Engineer: The target is a DUF1320 domain-containing protein from Oscillospiraceae: MSCWEVKDYLGELTDISAYKEEEILPLCRSCIKEIDSRLKPDADREDFRVIAAAAGLAYYKLALKKSSLESEPSITSFKAGDVSIEQDSKTVEDFLERAKDFYDKKSADIIPLCKDDSFAFNQIKVM

The starting nanobody, numbered sequentially, is: DVQLVESGGGLVQPGGSLRLSCAASESIISKYGMAWYRQGPGEQRELVAVIFSSGSTDYADSVKGRFTISRDNAKNMVYLLMSNLRPEDTAVYYCNRIGGGPWGQGTQVTVSS

Folding the sequences together gives this model.
Amino acid sequence: MSCWEVKDYLGELTDISAYKEEEILPLCRSCIKEIDSRLKPDADREDFRVIAAAAGLAYYKLALKKSSLESEPSITSFKAGDVSIEQDSKTVEDFLERAKDFYDKKSADIIPLCKDDSFAFNQIKVM
Amino acid sequence: DVQLVESGGGLVQPGGSLRLSCAASESIISKYGMAWYRQGPGEQRELVAVIFSSGSTDYADSVKGRFTISRDNAKNMVYLLMSNLRPEDTAVYYCNRIGGGPWGQGTQVTVSS
Repeated sequence: MSCWEVKDYLGELTDISAYKEEEILPLCRSCIKEIDSRLKPDADREDFRVIAAAAGLAYYKLALKKSSLESEPSITSFKAGDVSIEQDSKTVEDFLERAKDFYDKKSADIIPLCKDDSFAFNQIKVM
Repeated sequence: DVQLVESGGGLVQPGGSLRLSCAASESIISKYGMAWYRQGPGEQRELVAVIFSSGSTDYADSVKGRFTISRDNAKNMVYLLMSNLRPEDTAVYYCNRIGGGPWGQGTQVTVSS
């Protein structure tokens, strides 16, 4: 699976035009490496489920980074106003949780292709 | 207005552990997803760990396997257990609702030998 296949799928999930390639391509490569480390040696790296899992991971990581930047305080920002904070917080939380759910689903789709021990450690850490 | 008070920071050696605490002036911790953020010198504030309203958690890649976020709704507290600390974890740590809001003073964590 190539960095460009993952970037292309990521672009279908979210608007990446606001990001420079020097941010997006390293993210995609990192996500490919993370997914690849879980796969059996003989797993087909061109399986569409593998590509989707890597893209889903990249999507979730972008959502996490975006939420961090949007939480940056501004001297003039009413965006952190009392009413806006409560609604914005729930909106950001729902978006992040949907992105995590998407990745979790795509990650589950590749379980048959993965080493036996790769999922137990991730699930244990989440708990 | 909601106020957030972070505590538990300090100077620690590489490989050491700290537990950060976050107290809220109101019962917001049971209502919202909560997160820990950190800001190093000259850097933007970054999300480190999140605990969703559902109870699900997640972490930045740089801290996965080393940090654990948790909360105690009865005490209106959020915690960050930091293990195997590294010099690059040196930062001011903040807690807030997911998406941010009014910020507390933060708590300084310094990892130095």

Analyst: Every structure and outcome here is computed, with no experimental confirmation.

Engineer: Binder I98, in CDR3, packs against target V92 and E93, and its backbone hydrogen-bonds to target S89. Is I98T at least as good as the start?

Analyst: No, it falls far short in prediction, with no reliable pose. Threonine is smaller and more polar, so it probably covers that patch poorly.

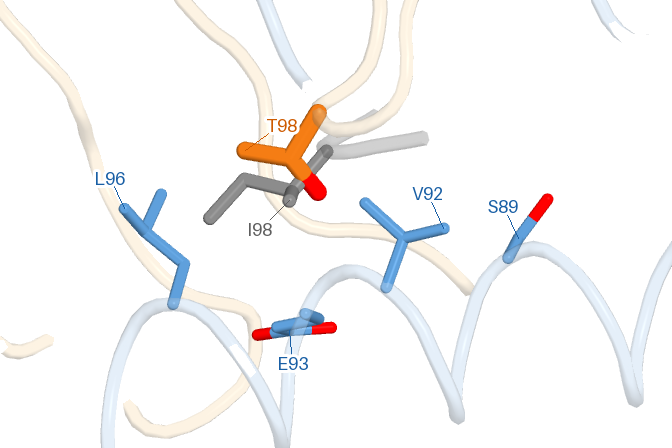
I98T beside target S89, V92 and E93, with the old side chain gray, the new one orange and target residues blue. In every panel, a dashed line is a polar contact in that particular model; the discussion ignores those that don't recur across predictions.

Engineer: Does I98L, at the same spot, damage binding?

Analyst: It does; predicted binding suffers, and the pose is uncertain. Leucine is equally large and hydrophobic, which suggests isoleucine's branching matters.

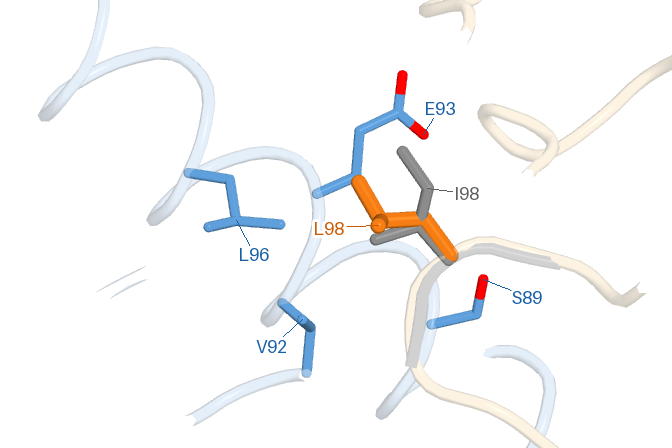
I98L near target V92, E93 and L96.

Engineer: In CDR2, F52 rests on target L96, E97 and K100, while S53 hydrogen-bonds to target E93. Is F52I with S53K beneficial, detrimental or neutral?

Analyst: Strongly detrimental in prediction, with no dependable placement. Losing the ring's broad surface could explain it, but the two changes can't be separated here.

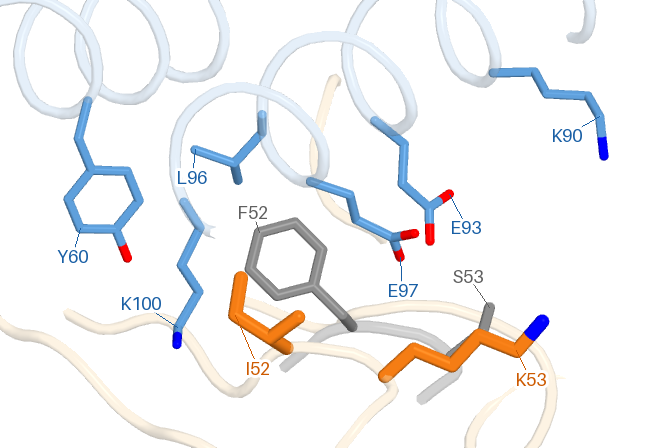
F52I and S53K near target E93, L96, E97 and K100.

Engineer: G33, in CDR1, has a backbone hydrogen bond to target E93, and S56, in CDR2, grazes target E97. Is G33I plus S56D bad news?

Analyst: No, predicted binding rises, and this becomes the working design. I33 keeps the backbone bond and packs on target E93, L96 and E97. D56 forms a salt bridge with target K100, though it sits near the like-charged target D104. As the pose shifts, binder R97 pairs with target E93, F52 trades target E97 for Y60, and S53 loses its hydrogen bonds. Added packing and charge pairing may both help; neither is isolated.

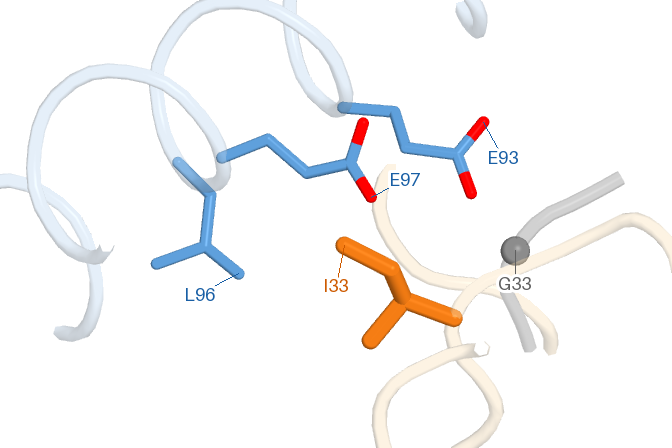
G33I with target E93, L96 and E97.

Engineer: So R97, in CDR3, now has a salt bridge to target E93. R97L: keep or toss?

Analyst: Toss; predicted binding worsens sharply, and no convincing pose emerges. A hydrophobic side chain may sit poorly beside that acid.

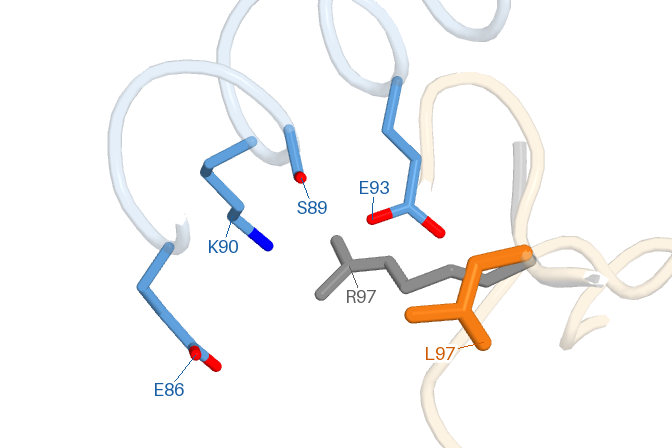
R97L near target E86, S89 and E93.

Engineer: I33 lies against target E93, L96 and E97. Does I33R at least equal the working design?

Analyst: No, it is predicted to fall far short, without a trustworthy pose. Despite the nearby acids, this site seems to favor compact packing over a long, charged side chain.

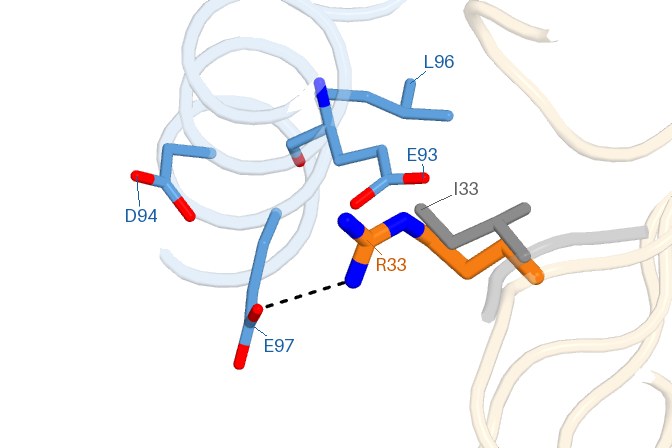
I33R near target E93, L96 and E97.

Engineer: K31, in CDR1, only brushes target E93. Does K31R hurt?

Analyst: It doesn't; predicted binding is stable. The pose moves, but arginine makes just as little contact, so the position looks peripheral. K31 stays.

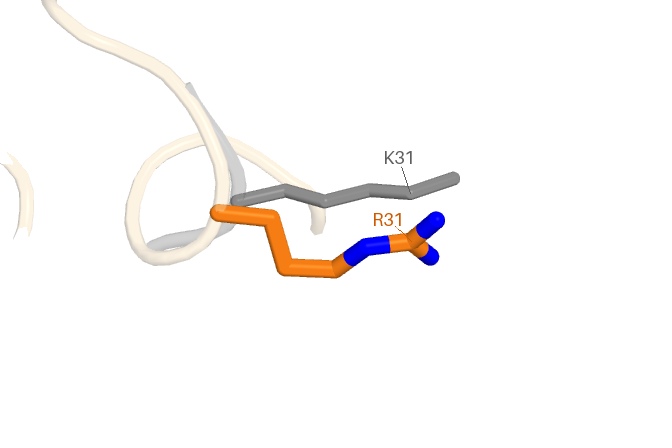
K31R, with no target residue close enough to be drawn.

Engineer: I98 now packs on target S67 and L96. Which label fits I98K?

Analyst: Heavily detrimental in prediction, and the pose is unresolved. Burying a charge against that largely nonpolar patch is probably costly.

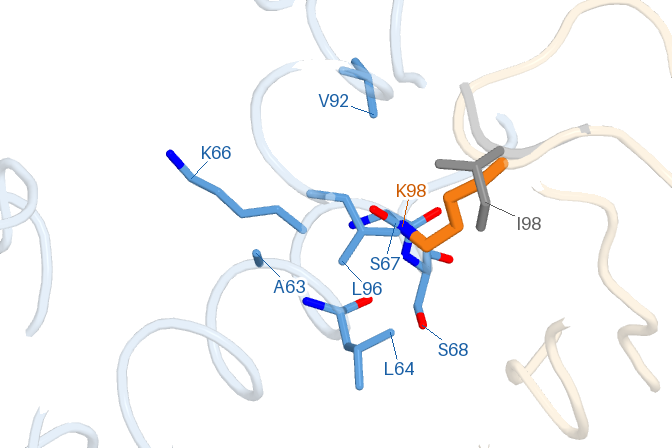
I98K near target S67, V92 and L96.

Engineer: F52 sits against target Y60, L96 and K100. Is F52L bad news?

Analyst: Yes, predicted binding suffers badly, with no reliable pose. This time the ring is the only thing lost, and hydrophobicity alone apparently can't replace its size and flat face.

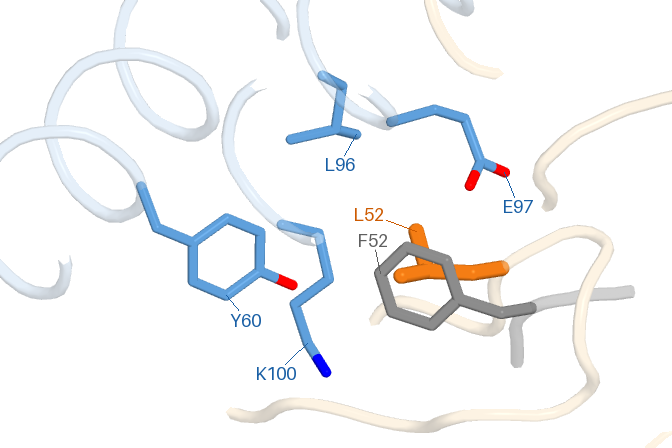
F52L near target Y60, L96 and K100.

Engineer: Back to R97 and its bridge to target E93. Keep or toss R97E?

Analyst: Toss; modelled binding is far worse, and the placement is uncertain. An acid facing another acid is likely repelled.

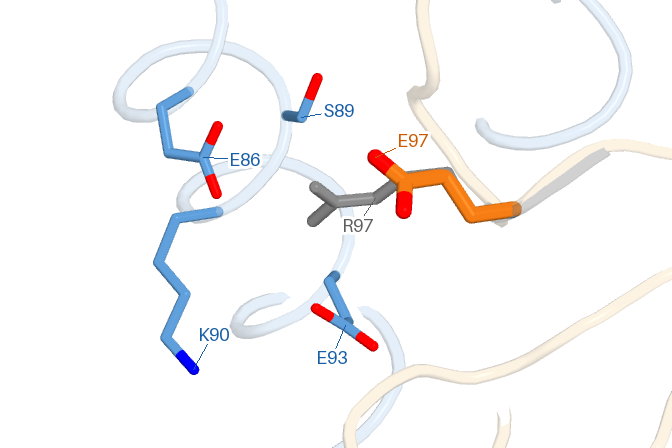
R97E near target E86, K90 and E93.

Engineer: Y32, in CDR1, skims target E86 and E93. Does Y32G with R97N, replacing that same bridging arginine, clear the bar?

Analyst: Yes, it roughly matches the working design in prediction, though neither change is carried forward. Both new residues only graze target E93. In the shifted pose, I98 gains packing on target V92 and E93, while I33 loses target E97. That rearrangement may compensate, so the R97 bridge isn't always needed.

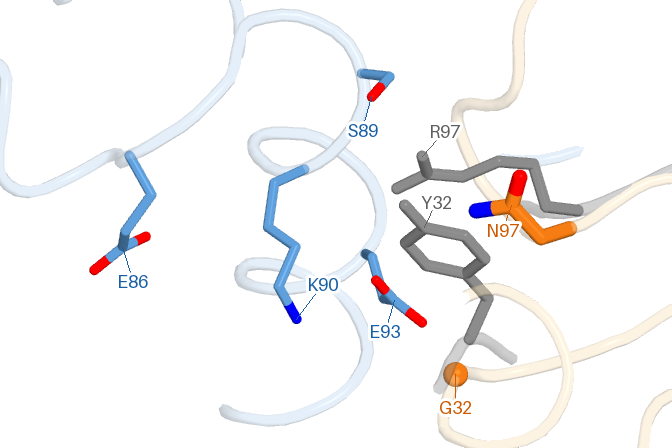
Y32G and R97N near target E86, S89 and E93.

Engineer: With Y32 in place and R97 still paired with target E93, does R97S damage binding?

Analyst: It does; predicted binding drops steeply, with no credible pose. Polarity alone seems insufficient. The contacts don't reveal whether asparagine or the accompanying glycine spared the previous variant.

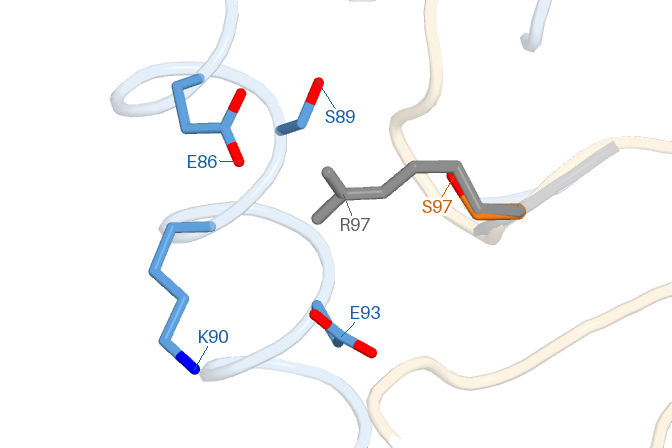
R97S near target E86, S89 and E93.

Engineer: G99, in CDR3, hydrogen-bonds to target S89 through its backbone. What's the label for G99V?

Analyst: Very detrimental in prediction, leaving the pose in doubt. A branched side chain may crowd the target helix or block a turn that glycine allows.

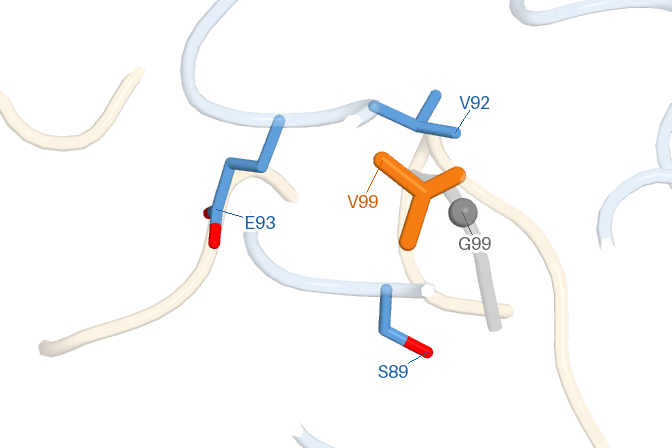
G99V near target S89, V92 and E93.

Engineer: Y32 has only those glancing contacts with target E86 and E93. Is Y32N bad news?

Analyst: No, the prediction is neutral, and the working design stands. N32 just brushes target E93, and R97 loses its bridge as the pose shifts. The tyrosine ring seems to contribute little.

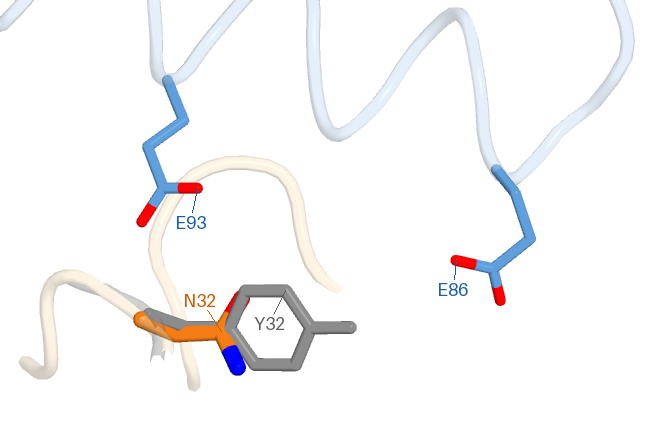
Y32N near target E86 and E93.

Engineer: F52 packs on target Y60, L96 and K100, and R97 pairs with target E93. F52E plus R97L: keep or toss?

Analyst: Toss; predicted binding worsens greatly, with no dependable pose. R97L is already very damaging alone, so the effect of F52E can't be read separately.

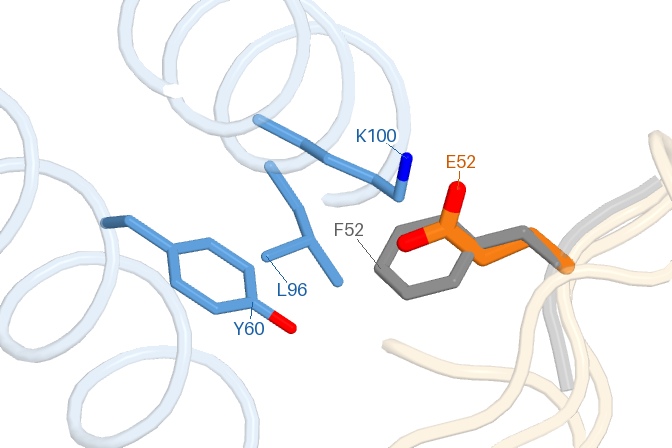
F52E near target Y60, L96 and K100.

Engineer: Back at G99, with its backbone bond to target S89, does G99P hold up?

Analyst: No, it falls far short in prediction and has no reliable placement. Proline restricts the backbone and lacks an amide hydrogen. Together with valine's result, this suggests the loop needs glycine's small size or flexibility.

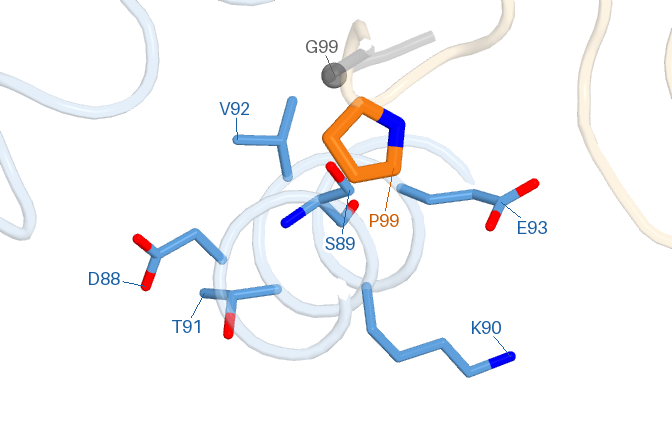
G99P near target S89, V92 and E93.

Engineer: Does Y32R, replacing the tyrosine that skims target E86 and E93, damage binding?

Analyst: It doesn't; predicted binding improves, and R32 joins the working design. It packs on target E93 and forms a salt bridge there, while R97 gives up its own. The pose shifts, and I98 gains target V92 and E93. Arginine probably supplies reach and charge that tyrosine and asparagine lack.

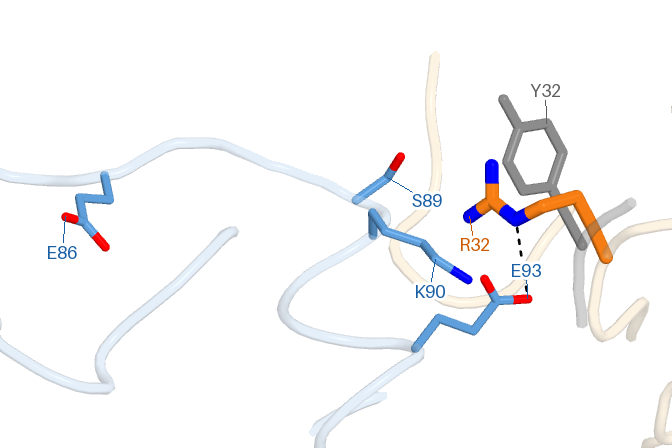
Y32R with target E86, S89 and E93.

Engineer: S53 now has no consistent target contact. Which label goes on S53K alone?

Analyst: Beneficial in prediction, so it is carried forward. K53 bridges target E93 and E97, which apparently outweighs being near target K90. In the adjusted pose, R32 and R97 both pair with target E86, R32 hydrogen-bonds to target S89, and D56 loses its packing on target K100. This points to F52I as the earlier pair's problem, although the background differs.

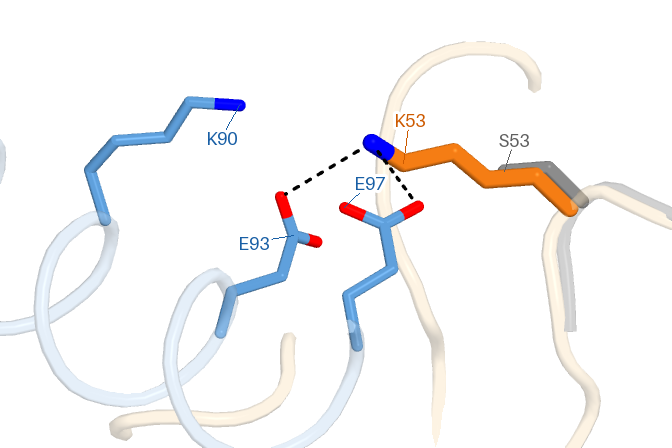
S53K with target K90, E93 and E97.

Engineer: R32 now bridges target E86 and E93 and hydrogen-bonds to target S89. Is R32G bad news?

Analyst: Yes, predicted binding suffers, so R32 stays. Glycine hardly reaches target E93. The pose shifts, R97 switches from target E86 to E93, and binder G100 loses its backbone bond to target S89. One arginine seemingly can't do the work of two.

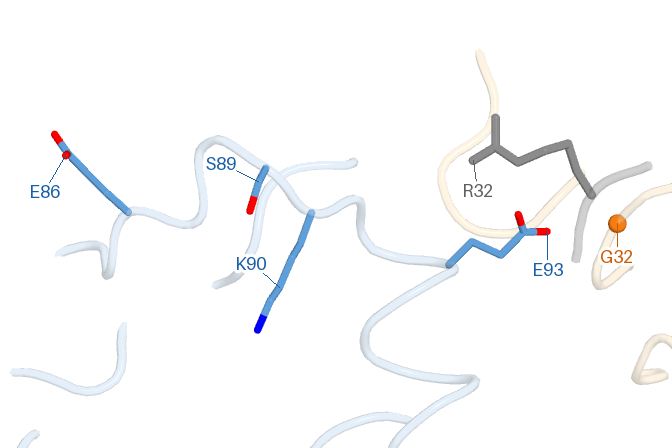
R32G near target E86, S89 and E93.

Engineer: Which design is best overall?

Analyst: The one carrying Y32R, G33I, S53K and S56D, predicted to bind far better than the start, with moderate confidence in its interface: DVQLVESGGGLVQPGGSLRLSCAASESIISKRIMAWYRQGPGEQRELVAVIFKSGDTDYADSVKGRFTISRDNAKNMVYLLMSNLRPEDTAVYYCNRIGGGPWGQGTQVTVSS

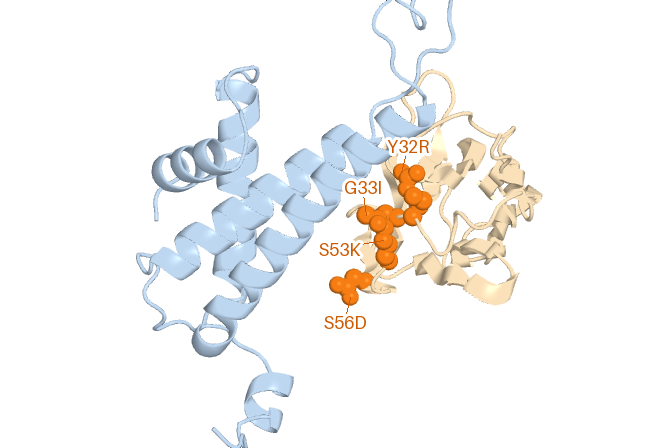
The final complex, with the target pale blue, the binder pale orange and side chains that differ from the start as orange spheres.

Engineer: What does this target want from a binder?

Analyst: The predictions favor long, positive side chains along the acidic helix face formed by target E86, E93 and E97, supplied by binder R32, K53 and R97. Beside them, they favor closely fitted hydrophobic packing around target L96: an aromatic ring at binder 52, which also meets target Y60, and isoleucine at 33 and 98, the latter also reaching target V92.

Binder G99 is best left alone, in a loop whose backbone bonds to target S89. Binder D56 complements target K100, though its own contribution is never isolated. Binder D58 hydrogen-bonds to target Y60, and framework Y37, Q39 and R45 contact target S67 or E70, but none of these is varied.

The predictions disfavor positive charge at binder 33 or 98, even near acids, and leucine, serine or glutamate at 97. They also warn against seemingly conservative swaps at the packing positions, since leucine substitutes for neither F52 nor I98.